# Fitting a minibinder to a basic, aromatic protein surface

A surface that mixes exposed hydrophobic side chains with lysines and arginines poses a double problem. A binder must cover the greasy groups closely, yet leave each nearby charge either a partner or access to water. The site considered here, on a bacterial FAD-dependent oxidoreductase 2 FAD-binding domain-containing protein, has this mixed character and spans both strands and helices.

The target sequence is: MRHYDVIIVGGGPAGSACAAQLTASGMKTAVLDLAEFPRLKLCAGWVTPEVLDNLDIEPKHYPYRLNTFEKLRIHIKGLAFNVKTTQHSIRRFEFDNFLLNRCGADIFNHNVKNIQRQNGKYLVDDRFSGDFLIGAGGTRCPVYRTFFRALNPRAKERQIVAYELEFPYEWNDPRCHLWFIENNLPGYSWYVPKKNGYLNCGVGGFADKIKSNGDDIKKHWEQLVHKLESLSMVTGWKSGDAHGYSYFMRSNIDTLRSDNAFIIGDAAGLATLDLGEGIGPAVQSARLATDAIMGETEYSLNTIHAYSPIKPWLRKWLEGRLTKKMLRKKRREDINSAVAH

The starting minibinder, 92 residues long, is: MKFLNKNLDEEEREEAKEALKQMRKRAKEFLEEEKKGNVSDEDVINLGEDLAPVFEKYFNEPGKEIARDFMDNPTEDSARKFFEEFMKIIEQ

All structures and binding effects described here are computed, and none has been measured. Each trial makes one or more substitutions in the best binder so far, called the incumbent.

At the start, the binder's second helix supplies most of the interface, meeting target Ile76 and Phe81 on the strands and target Trp313, Trp317, Arg321 and Lys325 in and around the helical region.

## Trial 1: Glu56 to Gln

Binder Glu56, in helix 2, rests against target Trp313. Glutamine keeps its shape and removes its charge. The substitution is predicted to destabilize the complex severely, leaving no reliable binding pose. The negative charge may suit this basic surface, but the tryptophan contact alone does not explain the loss.

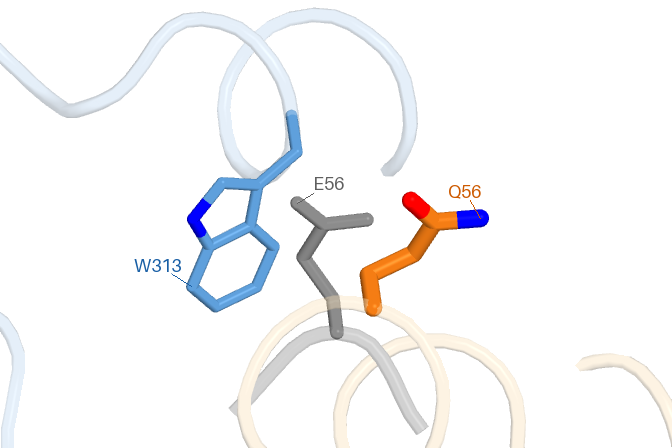
Binder Glu56 to Gln beside target Trp313, with the old side chain gray, the new one orange and the target blue. The close-ups each come from a single predicted structure, whose polar contacts are dashed; a bond that most other predictions lack is treated as absent in the text.

## Trial 2: Asp50 to Glu

In helix 2, binder Asp50 touches target Ile76 and forms a salt bridge with target Arg321. Lengthening it to glutamate is predicted to destabilize the complex greatly, and the binder can no longer be placed with confidence. Since the charge is unchanged, the position of the carboxylate probably matters.

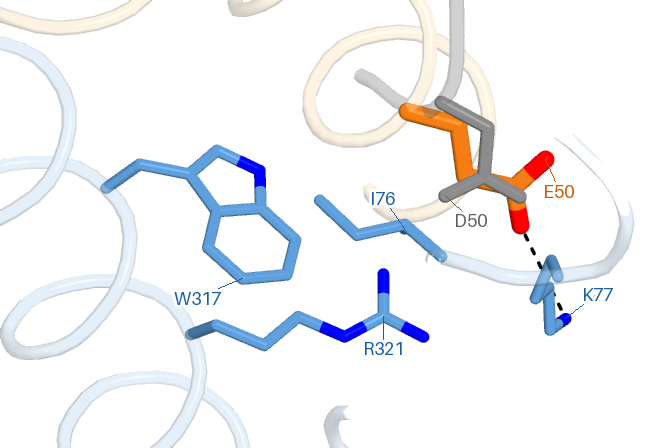
Binder Asp50 to Glu among target Ile76, Lys77, Trp317 and Arg321.

## Trial 3: Gln22 to Glu and Glu42 to Asp

Binder Gln22, in helix 1, grazes target Gly78 and Leu79, while binder Glu42, in helix 2, pairs with target Lys325. Charging the first and shortening the second is predicted to destabilize the complex sharply. No dependable pose emerges. A shorter acid might miss the lysine, or a new charge might sit poorly beside the leucine; the trial cannot separate these effects.

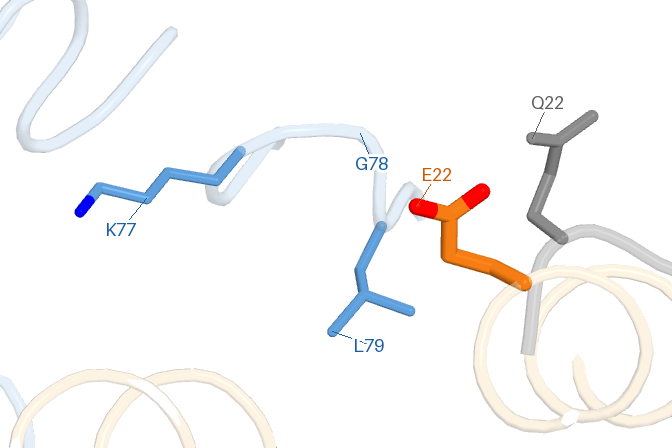
Binder Gln22 to Glu near target Lys77, Gly78 and Leu79.

## Trial 4: Tyr58 to Phe

Binder Tyr58, in helix 2, lies against target Phe81. Removing its hydroxyl to give phenylalanine is predicted to stabilize the complex, and this variant becomes the incumbent. The ring contact persists, and binder Glu15 gains a hydrogen bond to the backbone of target Asn82. A wholly nonpolar ring may be easier to bury here, since a hydroxyl pays a price for leaving water.

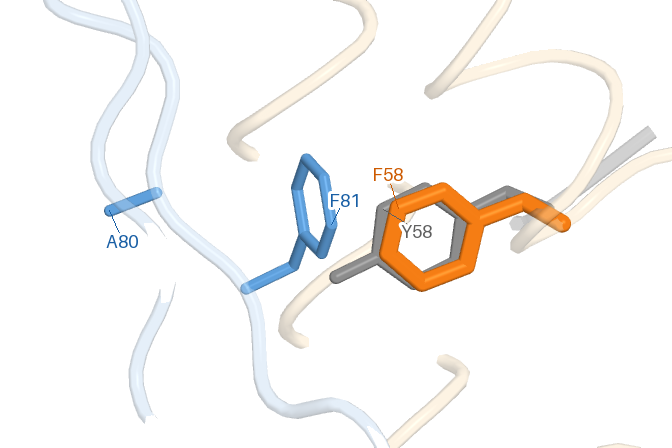
Binder Tyr58 to Phe beside target Ala80 and Phe81.

## Trial 5: Ala19 to Trp and Met71 to Glu

Binder Ala19, in helix 1, only brushes target Leu79, and binder Met71, in helix 3, leans on target Trp317. With tryptophan and glutamate in their places, the prediction is a strongly destabilized complex with no trustworthy pose. The large indole may crowd the strands, the acid may spoil a hydrophobic contact, or both.

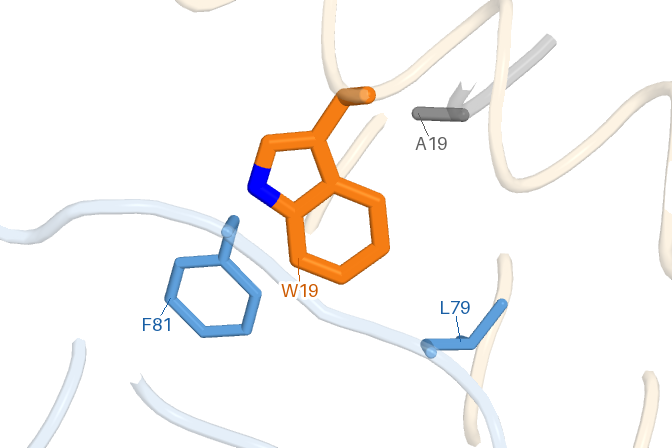
Binder Ala19 to Trp near target Leu79 and Phe81.

## Trial 6: Pro53 to Trp

Binder Pro53, in helix 2, nestles among target Ile76, Phe81 and Trp317. Tryptophan here is predicted to destabilize the complex severely, and no clear binding arrangement remains. Although the surroundings are hydrophobic, the space where strands and helix meet is probably too small for an indole.

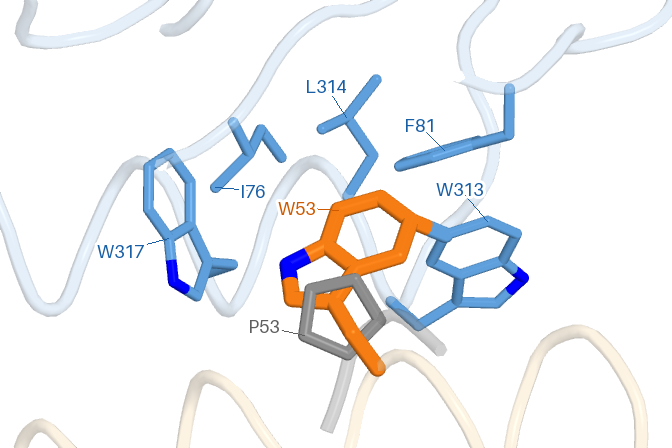
Binder Pro53 to Trp among target Ile76, Phe81, Trp313, Leu314 and Trp317.

## Trial 7: Glu11 to Asp and Arg26 to Asp

Both positions lie in binder helix 1. Glu11 forms a salt bridge with target Lys71 and a hydrogen bond with target Asn82, while Arg26 skims target Ile76 and Lys77. Together the aspartates are predicted to destabilize the complex greatly, leaving its geometry uncertain. Lost reach at position 11 and reversed charge at position 26 are both plausible causes.

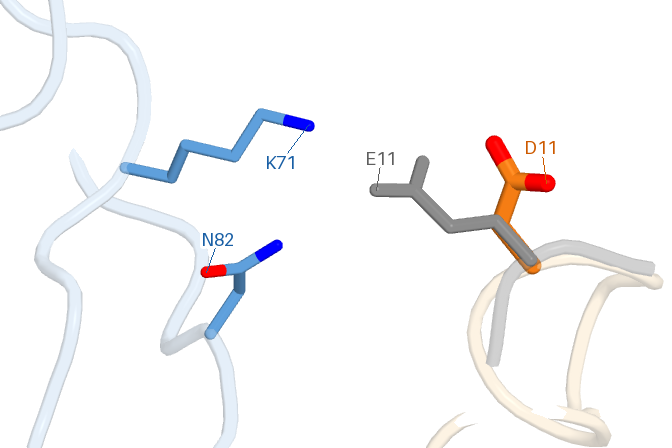
Binder Glu11 to Asp, overlaid on the earlier pose, near target Lys71 and Asn82.

## Trial 8: Glu11 to Val and Asp50 to Gly

This pair removes the acid of binder Glu11, which engages target Lys71 and Asn82, and that of binder Asp50, which engages target Ile76 and Arg321. A large destabilization is predicted, without a credible pose. Neither replacement can form a salt bridge, and glycine tends to loosen helices, so either substitution could be responsible.

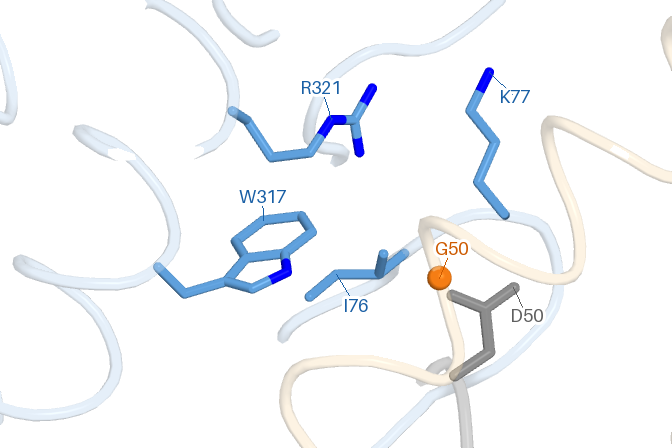
Binder Asp50 to Gly among target Ile76, Lys77, Trp317 and Arg321.

## Trial 9: Lys57 to His

Binder Lys57, in helix 2, touches target Phe81 and hydrogen-bonds to the backbone of target Asn82. Histidine is predicted to stabilize the complex and joins Phe58 in the incumbent.

His57 keeps those interactions and also reaches target Val83 and Trp313. Binder Pro53 now meets Trp313 too, although packing is lost between binder Asn46 and target Arg321 and between binder Asp50 and target Ile76. The ring probably helps by spanning strand and helix while still offering a hydrogen bond.

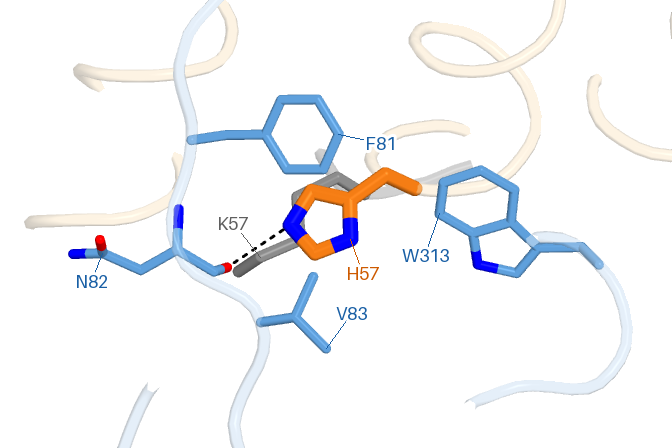
Binder Lys57 to His among target Phe81, Asn82, Val83 and Trp313.

## Trial 10: Asp9 to Gln and Glu15 to Pro

Binder Asp9, in a loop, pairs with target Lys84. Binder Glu15, in helix 1, pairs with target Arg73, touches target Phe81 and hydrogen-bonds to target Asn82. The double substitution is predicted to destabilize the complex severely, with no well-defined pose. Both charges disappear and proline may distort the helix, though the individual contributions are unknown.

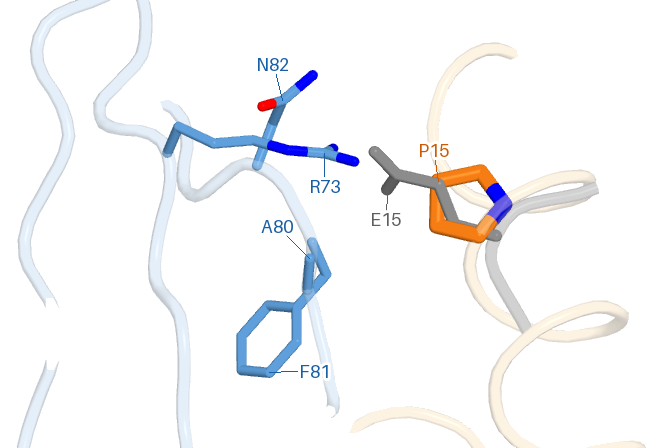
Binder Glu15 to Pro, overlaid on the earlier pose, near target Arg73, Phe81 and Asn82.

## Trial 11: Glu49 to Leu

In the incumbent, Glu49 of binder helix 2 forms salt bridges with target Arg321 and Arg328, and its backbone hydrogen-bonds to target Trp317. Leucine is predicted to destabilize the complex. It retains the backbone bond and the packing against Arg321, but the pose shifts and binder Glu42 and Asn46 lose hold of target Lys325. In this setting, packing apparently fails to repay the lost polar interactions.

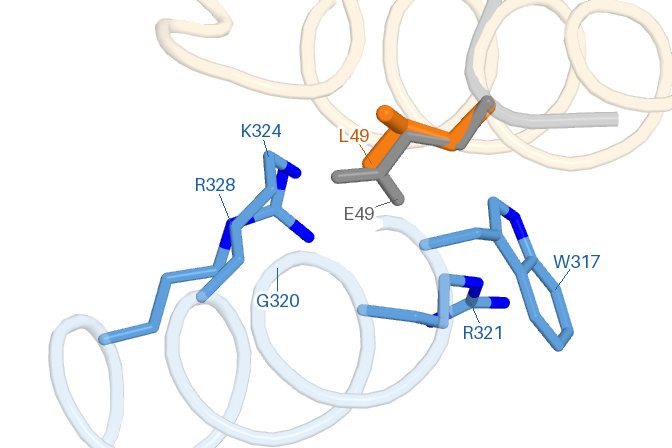
Binder Glu49 to Leu near target Trp317, Gly320, Arg321, Lys324 and Arg328.

## Trial 12: Pro53 to Ala and Glu91 to Asn

Binder Pro53 now contacts target Ile76, Trp313 and Trp317, whereas binder Glu91, in helix 4, has no lasting target contact. The pair is predicted to stabilize the complex, and both substitutions are carried forward.

Ala53 touches only Trp313, and Asn91 remains unengaged. Binder Asn46 and Glu49 gain packing against target Arg321 and Gly320, respectively, and binder Asp50 hydrogen-bonds to target Trp317. The binder gives up Asp9's salt bridge, Glu49's backbone bond and Glu15's packing against target Phe81. Alanine may let helix 2 adopt a more regular shape, but a contribution from Asn91 cannot be excluded.

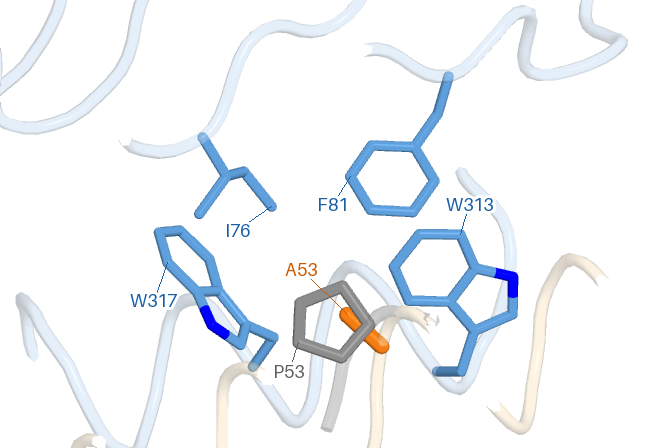
Binder Pro53 to Ala among target Ile76, Phe81, Trp313 and Trp317.

## Trial 13: Gln22 to Lys

Binder Gln22 now rests on target Leu79. Lysine is predicted to leave the stability of the complex essentially unchanged, so the incumbent stays. Lys22 keeps the leucine contact and adds a hydrogen bond to the backbone of target Gly78. That bond may simply replace one with water, bringing little net gain.

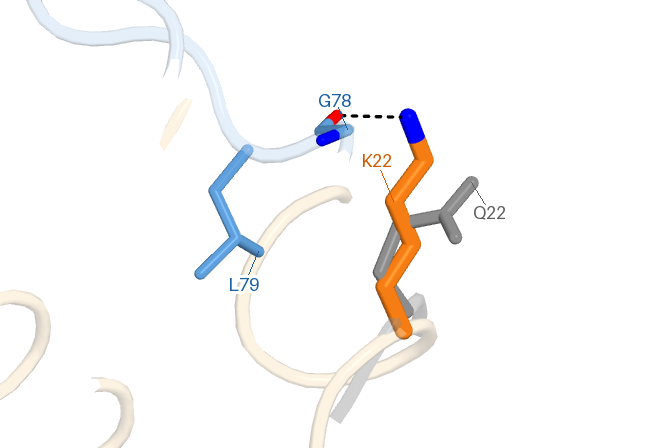
Binder Gln22 to Lys beside target Gly78 and Leu79.

## Trial 14: Glu56 to Gln

Binder Glu56 still lies against target Trp313, and the substitution from trial 1 returns in the current incumbent. It is predicted to destabilize the complex. Gln56 keeps the tryptophan contact, while binder Val54 loses target Leu79 and binder Glu15 and Arg26 gain contacts with target Phe81 and Lys77, respectively. Losses in both backgrounds suggest that the charge matters, perhaps through longer-range attraction.

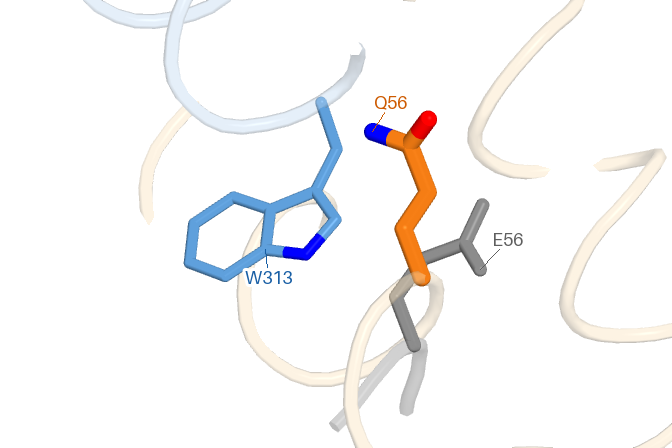
Binder Glu56 to Gln next to target Trp313.

## Trial 15: Ala16 to Gly

Binder Ala16, in helix 1, makes no persistent contact with the target. Deleting its methyl group is predicted to destabilize the complex greatly. Glycine makes no steady contact either, but despite some gains elsewhere, binder Glu15 loses a hydrogen bond to target Asn82, and binder Glu49 and Val54 lose packing against target Arg321 and Leu79. The likely cause is indirect: glycine may weaken the helix that positions the contacting residues.

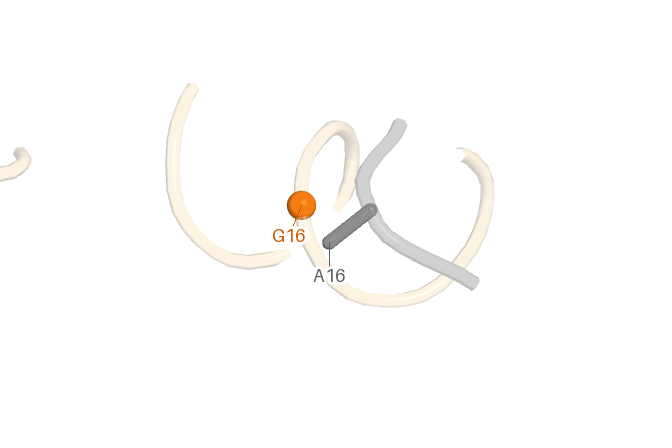
Binder Ala16 to Gly, with no target residue near enough to show.

## Trial 16: Ala19 to Val and Glu49 to Leu

Binder Ala19 lightly touches target Leu79. Binder Glu49 now lies against target Gly320 and Arg321 and pairs with target Lys325. Together, the substitutions are predicted to stabilize the complex, and both enter the incumbent.

The pose shifts, with Val19 meeting target Phe81 and Leu49 keeping the packing without the salt bridge. Binder Asp9 and Glu12 engage target Lys84, binder Glu15 trades a hydrogen bond to target Asn82 for contact with Phe81, and binder Met23 leaves target Leu79. Valine may fill a modest gap. Leucine fared worse in trial 11, but the background has also changed since then, so valine cannot take sole credit.

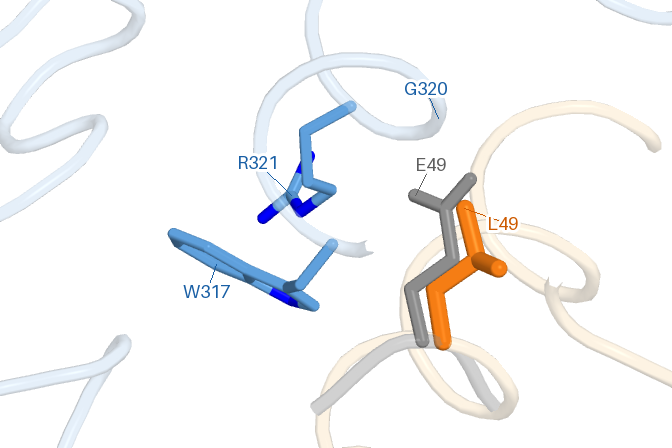
Binder Glu49 to Leu near target Trp317, Gly320 and Arg321, with the old binder overlaid on the new pose.

## Trial 17: Asp9 to Tyr and Glu76 to Arg

Binder Asp9 forms a salt bridge with target Lys84, and binder Glu76, in helix 4, touches target Arg331. Replacing both acids is predicted to destabilize the complex. In a shifted pose, Tyr9 merely rests against the lysine and Arg76 has no steady partner. Binder Glu12 and Gln22 lose contacts while binder Met23 and Val54 gain some. The lost ion pair or repulsion between the arginines could account for the result.

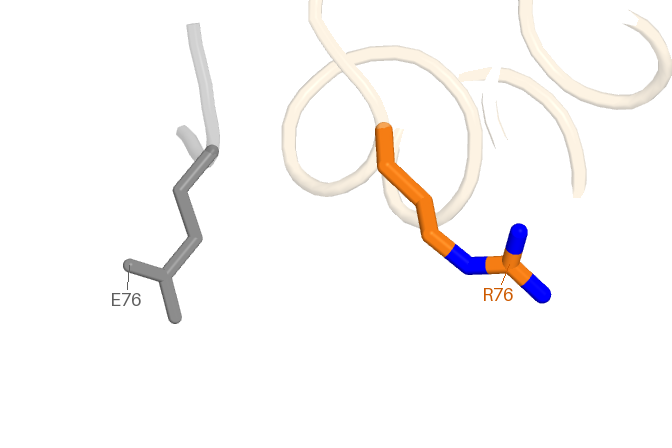
Binder Glu76 to Arg, with the old binder overlaid on the new pose and no target residue near enough to show.

## What the target asks of a binder

The best design is that of trial 16, predicted to form a far more stable complex than the start. It carries Ala19 to Val, Glu49 to Leu, Pro53 to Ala, Lys57 to His, Tyr58 to Phe and Glu91 to Asn.

Its sequence is: MKFLNKNLDEEEREEAKEVLKQMRKRAKEFLEEEKKGNVSDEDVINLGLDLAAVFEHFFNEPGKEIARDFMDNPTEDSARKFFEEFMKIINQ

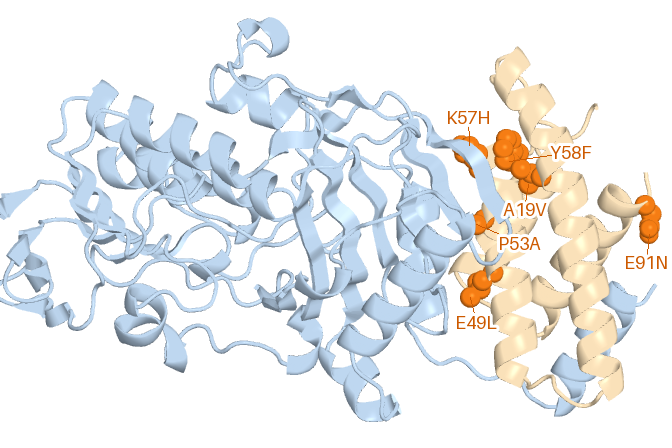
The final complex, with the target pale blue, the binder pale orange and side chains that differ from the start as orange spheres.

At the center, the predictions favor closely fitted side chains around target Phe81, Trp313 and Trp317. On the binder, that means a modest hydrophobe at 19, a small residue at 53, a hydrogen-bonding ring at 57, a nonpolar ring at 58 and methionine at 71. The confidently modelled final interface also places binder Leu31, Val44, Ala79, Phe83 and Met87 against the target stretch from Ile335 to His341, though no trial tests those positions.

Around the center, the predictions favor keeping acids opposite basic residues: binder Asp9 and Glu12 with target Lys84, Glu11 with target Lys71, Glu15 with target Arg73, Asp50 with target Arg321 and Asp72 with target Lys316. Binder position 50 prefers the shorter acid and 56 its negative charge, while leucine at 49 is favored only as part of a combination.

They disfavor tryptophan at binder position 53 and glycine at 16. Tryptophan at 19, proline at 15, glycine at 50 and an acid at 71 also warrant caution, although each appears only alongside another substitution.